Engineer: The target is a PA2169 family four-helix-bundle protein from a Gammaproteobacteria bacterium, and the binder is a 67-residue minibinder.

Target: MNEAKTISTLNNLIETCKDGEQGFLDCAEQVTDKGIKSKLEERAHRCAEGVRELQEQVKQLGEEPETSSSTTGTMHRGWVNFKAKITAQSDKSILEEVERGEDIALKSYRKALDADLPADIHKIVERQYKGVEQNYKEVREMRERATSPRSPR

Starting design: DSELVREFLDAFKLNQKIHKEMGDENLEQDAKEMTEFFSKVYEEGDLELMKKSLEFLNFLIKVYENQ

Computed backbone of the complex, before any changes:
């Protein structure tokens, strides 16, 4: 893959991660459980770290990196936020939206990994992908606990 | 209230056009939900909800136009 295609791939991921960062922050403001809120805020911070890591790779290739979230992500989060205000959504419903956002992120990372990136960049992206997978599992567990507060062990 | 209803319908129709022009698979479910929701807002004539809905619909138009 040539340098221009590598930079484009990285910038698409940066945009995805910015969407993820903002998505976690928005959902953290909506949830009522303080433990869930804290976990979502922690994930937003890790998204921001991932963004900076990818931006550094673009800079090392000699270009200015992407710095903003996507139009699509902004519109989607706007709809999610509007629904939350109008319908008094539960923490379970809010976490379901987080899971949907994470599924989109996983698809974006898989597409990037299929893009034949230089080996050192591929390793970074693969590590971030595995982090998104782990986060998805943790969000799913939080959602399941929110739906079954009396579940026996 | 007739002015609010007209503005709401204009913003709703424009948003439907925007979603069709974008054709973004990641917004397909949102667009379906919005069509169902805002059609019901119009049919029921809830002016307070219509006003809140108009503010939201205008937000989306602004986001699309500023891309």
């Amino acid at each position: 893959m040539n340098e221009a295609k590598t930079i484009s791939t990285l910038n698409n991921l940066i945009e995805t991660c910015k969407d993820g960062e903002q998505g976690f922050l928005d959902c953290a403001e909506q949830v009522t459980d303080k433990g869930i809120k804290s976990k979502l805020e922690e994930r937003a911070h890790r998204c921001a770290e991932g963004v900076r890591e990818l931006q550094e790779q673009v800079k090392q290739l000699g270009e200015e990196p992407e710095t903003s979230s996507s139009t699509t992500g902004t519109m989607h989060r706007g709809w999610v936020n509007f629904k939350a205000k109008i319908t008094a959504q539960s923490d379970k419903s809010i976490l379901e939206e987080v899971e949907r956002g994470e599924d989109i992120a996983l698809k974006s990372y898989r597409k990037a990994l299929d893009a034949d990136l230089p080996a050192d960049i591929h390793k970074i992206v693969e590590r971030q992908y595995k982090g998104v997978e782990q986060n998805y599992k943790e969000v799913r567990e939080m959602r399941e606990r929110a739906t079954s507060p009396r579940s026996p062990r | 209230d007739s002015e609010l209803v007209r503005e709401f319908l204009d913003a709703f129709k424009l948003n439907q056009k925007i979603h069709k022009e974008m054709g973004d698979e990641n917004l397909e479910q949102d667009a379906k939900e919005m069509t169902e929701f805002f059609s019901k807002v119009y049919e029921e004539g809830d002016l307070e909800l219509m006003k809140k809905s108009l503010e939201f619909l205008n937000f989306l138009i602004k986001v699309y136009e500023n891309q």

How does the binder sit?

Analyst: These structures are modeled, so every binding effect is a prediction too. The binder's second and third helices cover a helical stretch of the target from Thr71 to Ile86. Binder Met34, Phe37, Phe38 and Phe56 gather around target Trp79, with the phenylalanines also reaching Phe82. Binder Asp30 hydrogen-bonds to target His76, while binder Met22, Leu60 and Val63 rest against target Met75. This design is our initial template.

Engineer: Do His19→Phe and Val63→Ala together strengthen the binder's hold?

Analyst: No, predicted binding stays roughly where it was. In helix 1, Phe19 settles against target Met75, which histidine only grazed. In helix 3, the shorter Ala63 gives up most of valine's contact with target Thr74 and Met75. The gain and loss may cancel.

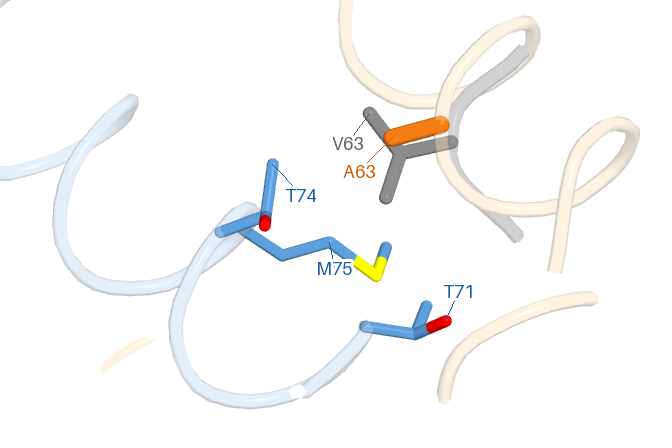
Val63→Ala beside target Thr71, Thr74 and Met75, with the old side chain gray, the new one orange and target residues blue. Dashes in these pictures mark polar contacts in a single prediction; only those that persist from model to model count as bonds in the text.

Engineer: Would Val5→Thr leave binding unaffected?

Analyst: Yes, essentially unaffected in the model. Neither side chain at this helix 1 position keeps contact with the target, so the added hydroxyl has no partner there.

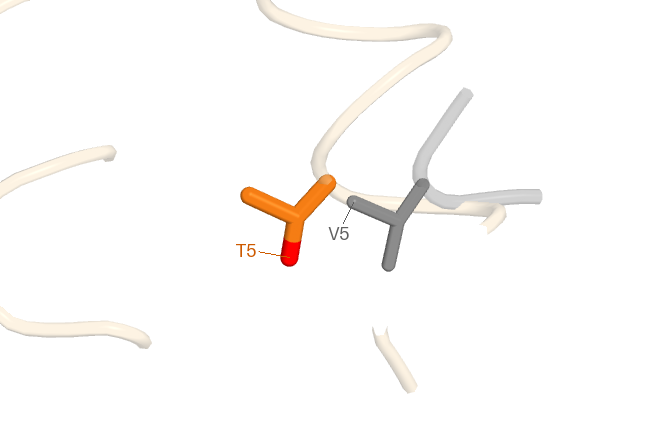
Val5→Thr, with no target residue near enough to draw.

Engineer: Is the Phe59→Met candidate a poorer binder than the template?

Analyst: No, it is predicted to be equivalent. From helix 3, the ring only brushes target Thr74 and Gly78, and methionine still brushes Gly78. There seems to be little to lose.

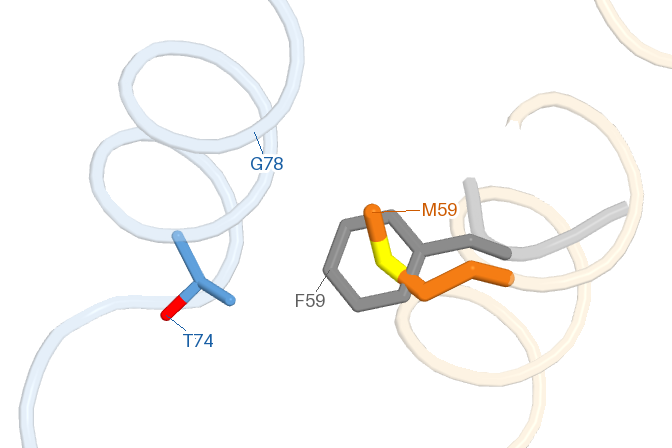
Phe59→Met near target Thr74 and Gly78.

Engineer: Does Phe38→Ile tighten binding?

Analyst: No, computed binding barely moves. The helix 2 ring lay against target Trp79 and Phe82, and isoleucine reaches neither. Binder Met22 picks up target Thr71 and Thr72, while binder Asp24 loses its hydrogen bond to Thr72. This ring appears dispensable here.

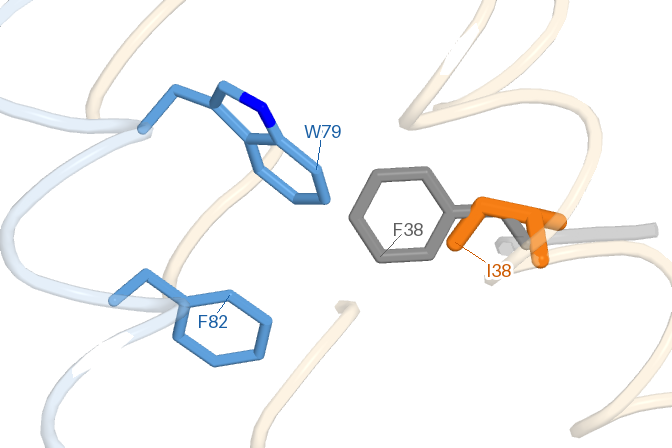
Phe38→Ile near target Trp79 and Phe82.

Engineer: Is it true that Gln67→Glu would make no difference?

Analyst: Yes, essentially none is predicted. The glutamine at the binder's C-terminus touches and hydrogen-bonds to target Thr71, whereas the charged glutamate makes no lasting contact. That bond seems to be worth little.

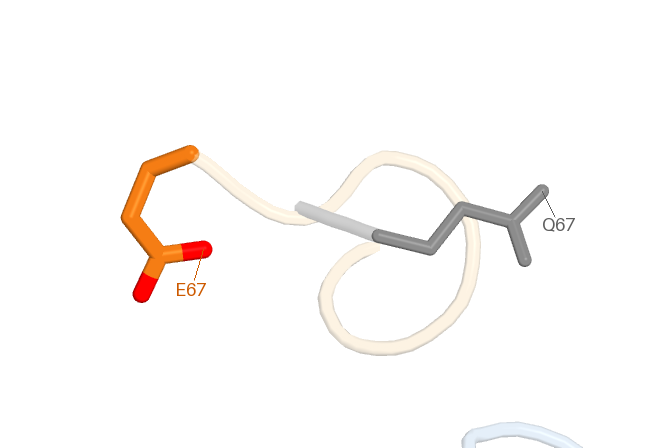
Gln67→Glu, with the old binder overlaid on the new pose and no target residue near enough to draw.

Engineer: Is a candidate with Leu27→Tyr and Glu33→Tyr a poorer binder?

Analyst: No, an equivalent one in the model. Both sit in helix 2. Tyr27 keeps target Thr72 but trades His76 for Met75. Tyr33 still leans on target Trp79, without glutamate's hydrogen bond to it or salt bridge to target Lys83. The added aromatic surface may offset those polar losses.

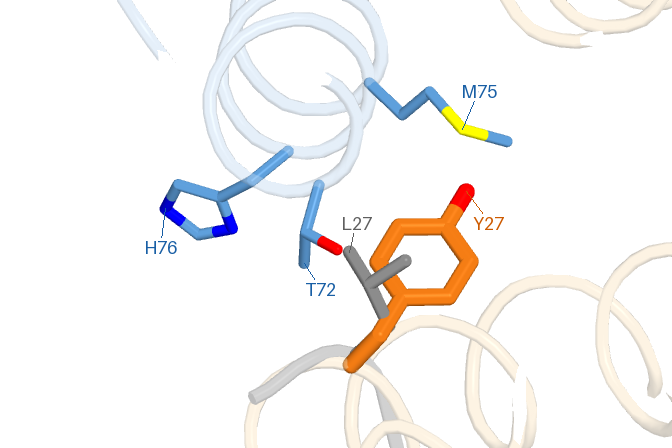
Leu27→Tyr near target Thr72, Met75 and His76, with the old binder overlaid on the new pose.

Engineer: Does Leu49→Gln strengthen the hold?

Analyst: No, the predicted hold is much the same. Leucine in helix 3 rests on target Ile86, while the polar glutamine only skims Ile86 and Phe82. Binder Glu33 also gains a salt bridge to target Arg100, so the loss is either minor or compensated.

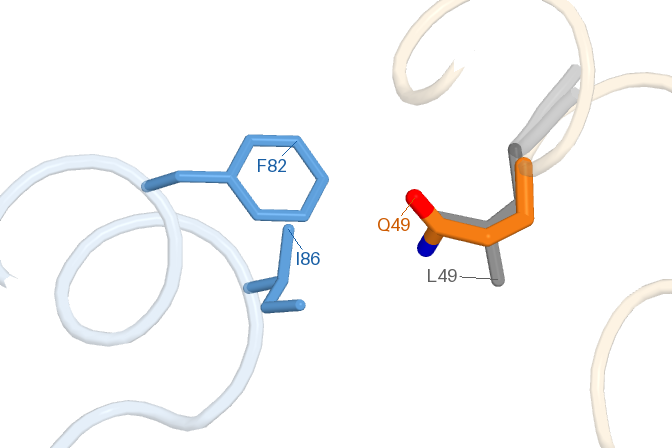
Leu49→Gln near target Phe82 and Ile86.

Engineer: Would His19→Tyr leave binding unchanged?

Analyst: Yes, by the prediction. Like phenylalanine, tyrosine makes fuller contact with target Met75 than histidine does. Aromatic rings pair well with methionine, but this pairing brings no evident benefit.

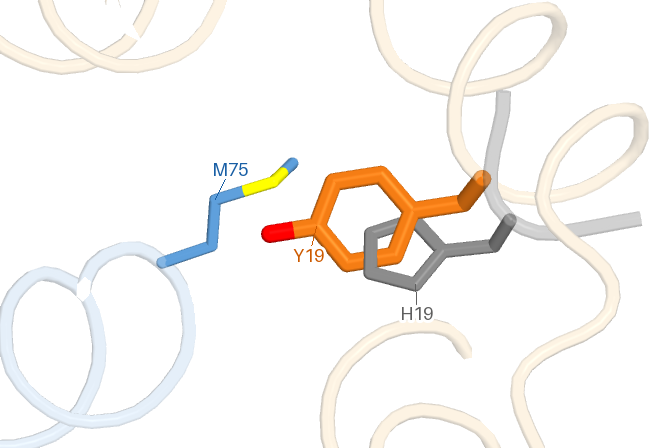
His19→Tyr beside target Met75.

Engineer: Is the His19→Met candidate a poorer binder?

Analyst: No, it is computed to be on a par. Methionine only grazes target Met75, as histidine did, although binder Tyr64 now meets that residue. Position 19 looks tolerant.

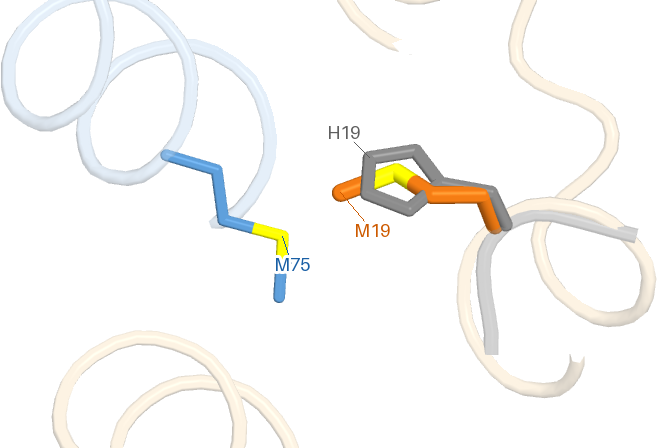
His19→Met near target Met75.

Engineer: Does Phe56→Val strengthen binding?

Analyst: Yes, it strengthens predicted binding, and this candidate becomes the template. In helix 3, phenylalanine spanned target Gly78, Trp79 and Phe82, while valine touches just Phe82. Binder Phe59 now lies against target Gly78, and binder Glu33 bridges to target Arg100, though it also nears the like-charged target Glu97. My inference is that the large ring crowded the interface and a smaller hydrophobic group lets the helices fit better.

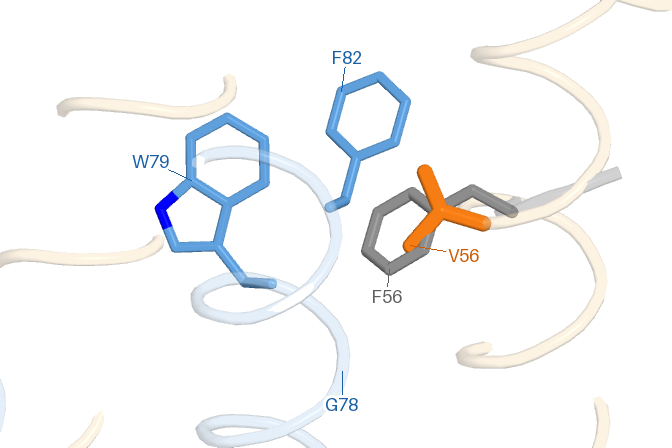
Phe56→Val facing target Gly78, Trp79 and Phe82.

Engineer: Would Asn26→Gln with Met34→Gln leave binding unaffected?

Analyst: Yes, in the model it matches the new template. Both are in helix 2. The longer Gln26 keeps target Ile104 and adds Thr72, and Gln34 lies against target Trp79 as methionine did.

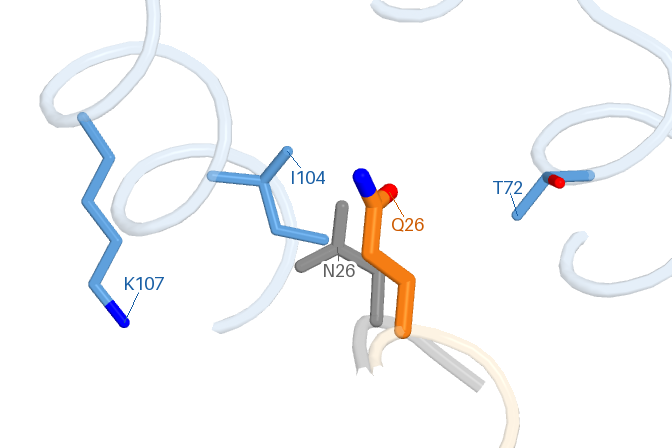
Asn26→Gln near target Thr72, Ile104 and Lys107.

Engineer: Is Met34→Gln alone poorer than the template?

Analyst: No, it is predicted to be equivalent. Glutamine is about as long as methionine and retains target Trp79, so reach may matter more here than polarity. Elsewhere, binder Val63 gains target Thr71 and binder Phe38 loses target Phe82.

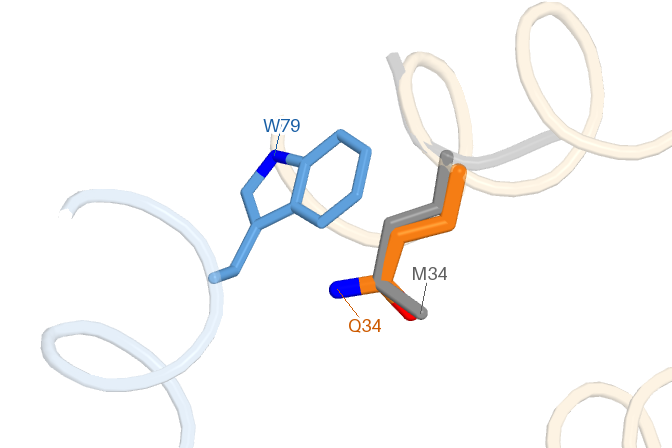
Met34→Gln beside target Trp79.

Engineer: Do Met22→Val and Val63→Tyr improve the hold?

Analyst: No, predicted binding gets weaker. Val22, in helix 1, keeps target Met75. Tyr63 reaches target Thr71 and hydrogen-bonds to Thr74, but leaves Met75. Binder Glu55 gains a salt bridge to target Lys85, while binder Glu33 moves away from target Arg100 and Glu97. Tyrosine may fit poorly in valine's place, but either substitution could be responsible.

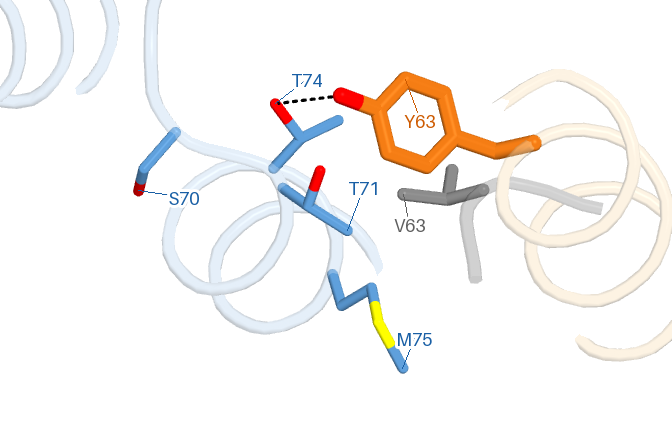
Val63→Tyr near target Ser70, Thr71, Thr74 and Met75.

Engineer: Is it true that Asn26→Gln with Glu33→Ala would leave binding unaffected?

Analyst: No, binding is predicted to rise, and both substitutions join Val56 in the template. Position 26 shifts from target Ile104 to His76. Ala33 still touches target Trp79, but glutamate's hydrogen bond to it is gone, along with the salt bridges to target Lys83 and Arg100 and the close approach to Glu97. Binder Met22 also leaves target Met75, Asp24 loses its hydrogen bond to target Thr72, and Asp30 its bridge to target Arg100.

Engineer: How can fewer polar contacts help?

Analyst: Exposed salt bridges often yield little, since water competes for the charges, and alanine favors helices and avoids repulsion from target Glu97. Tyrosine also removed that charge without a gain, though in another background, so small size may matter. Gln26 did little earlier, which points toward Ala33, but no candidate isolates it.

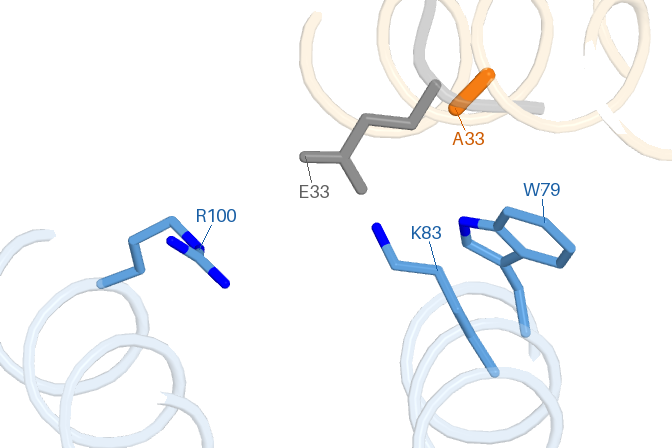
Glu33→Ala near target Trp79, Lys83 and Arg100.

Engineer: Is a candidate with Phe37→Val and Gln67→Ile a poorer binder?

Analyst: Yes, far poorer in the prediction. From helix 2, Phe37 spans target Trp79, Phe82 and Ile86, but valine reaches only Trp79. Ile67 keeps target Thr71, and binder Phe59 loses target Gly78. Uncovering that hydrophobic patch is a plausible cause, though Ile67 may contribute.

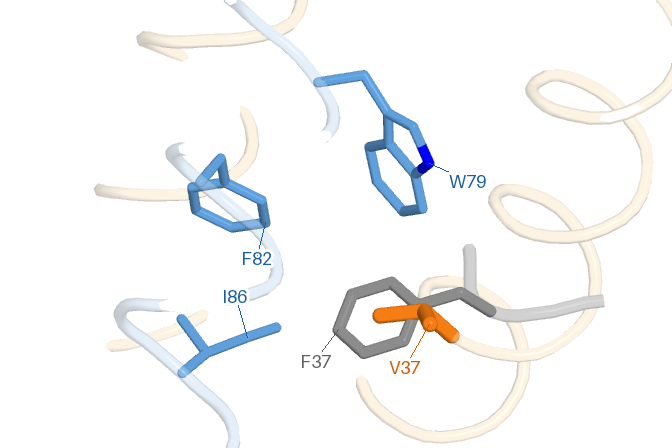
Phe37→Val facing target Trp79, Phe82 and Ile86.

Engineer: Does Gln67→Leu strengthen binding?

Analyst: No, modeled binding weakens. Both side chains touch target Thr71, so the contacts don't explain it. Since glutamate was tolerated earlier, this chain end may prefer a polar residue.

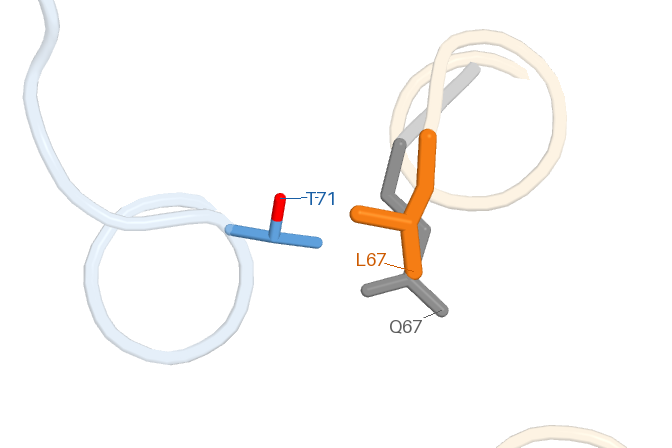
Gln67→Leu beside target Thr71.

Engineer: Would Asp30→Glu with Val63→Asn leave binding unaffected?

Analyst: No, predicted binding drops sharply. In helix 2, Glu30 preserves the hydrogen bond to target His76 and the contact with Trp79. Asn63 keeps target Thr74 but loses Met75. Binder Gln26 and Ala33 part from target His76 and Trp79 respectively, though binder Asp24 regains its bond to target Thr72. The longer acid may displace its neighbors, or the polar amide may suit Met75 poorly; the effects can't be separated.

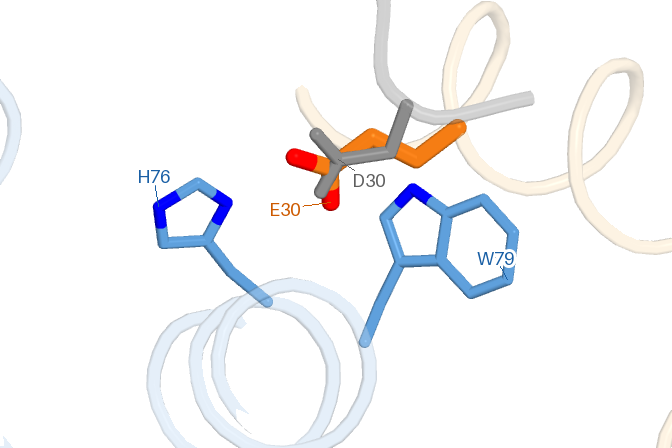
Asp30→Glu beside target His76 and Trp79.

Engineer: Is the candidate with Leu49→Phe and Val63→Ala poorer than the template?

Analyst: Yes, it is a poorer binder in the model. Phe49 touches target Ile86 just as leucine does, while Ala63 only skims target Thr71, Thr74 and Met75. Binder Met22 gains target Thr71. Ala63 was tolerated alongside Phe19, which may have covered Met75 in its place, but the bulkier Phe49 could also be the cost here.

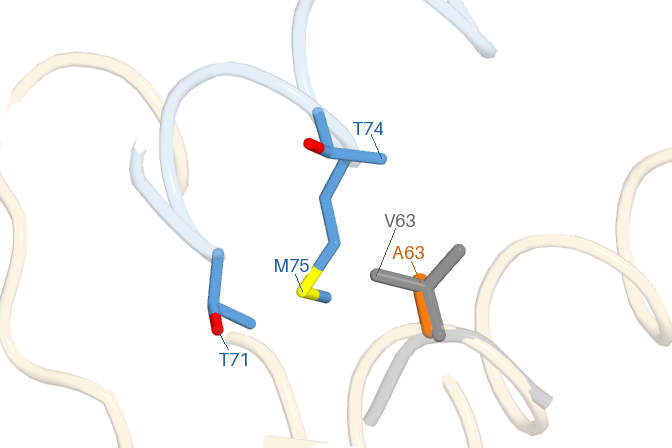
Val63→Ala near target Thr71, Thr74 and Met75.

Engineer: Do Ser53→Phe and Gln67→Tyr strengthen the hold?

Analyst: No, the predicted hold weakens. In helix 3, serine only grazed target Phe82, whereas Phe53 presses against both Trp79 and Phe82, and binder Phe38 loses both. Tyr67 stays on target Thr71. Binder Phe59 leaves target Gly78, while Met22 and Gln26 gain target Met75 and Arg100 respectively. The new ring at 53 may crowd the site, though Tyr67 could share leucine's drawback.

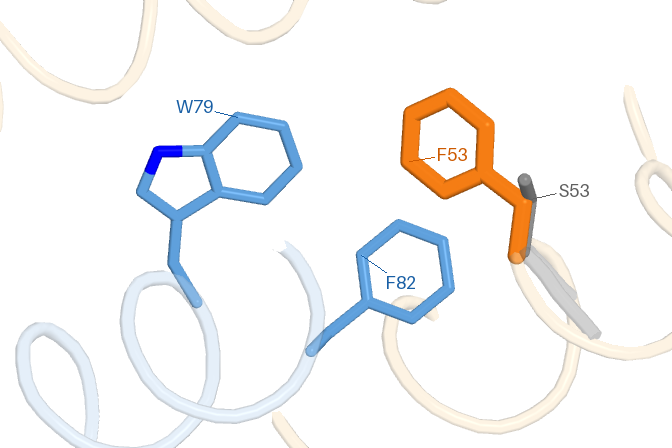
Ser53→Phe facing target Trp79 and Phe82.

Engineer: Which design comes out best overall?

Analyst: The template carrying Asn26→Gln, Glu33→Ala and Phe56→Val. It is predicted to bind far better than the starting design, with a confidently modeled interface.

Final design: DSELVREFLDAFKLNQKIHKEMGDEQLEQDAKAMTEFFSKVYEEGDLELMKKSLEVLNFLIKVYENQ

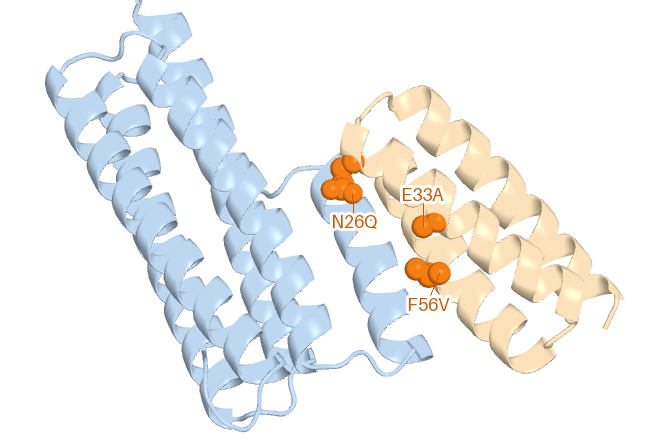
The whole final complex, with the target pale blue, the binder pale orange and side chains that differ from the start as orange spheres.

Engineer: What does this target want from a binder?

Analyst: The predictions favor well-fitted hydrophobic cover over target Trp79, Phe82 and Ile86, with a large ring at binder position 37 and a compact valine at 56. Over target Thr74 and Met75, they favor valine at 63, next to Leu60. Around target His76, the best design has Leu27, Gln26 and a short, hydrogen-bonding Asp30, with a small, uncharged Ala33 against target Trp79. Position 67 does best staying polar, while 5, 19, 34, 38 and 59 tolerated the substitutions tried.

The predictions discourage extra bulk at 53, shrinking 37, lengthening 30 and replacing Val63, although those lessons all come from paired substitutions. Added contacts and salt bridges are no guarantee, since both predicted improvements involve making a side chain smaller.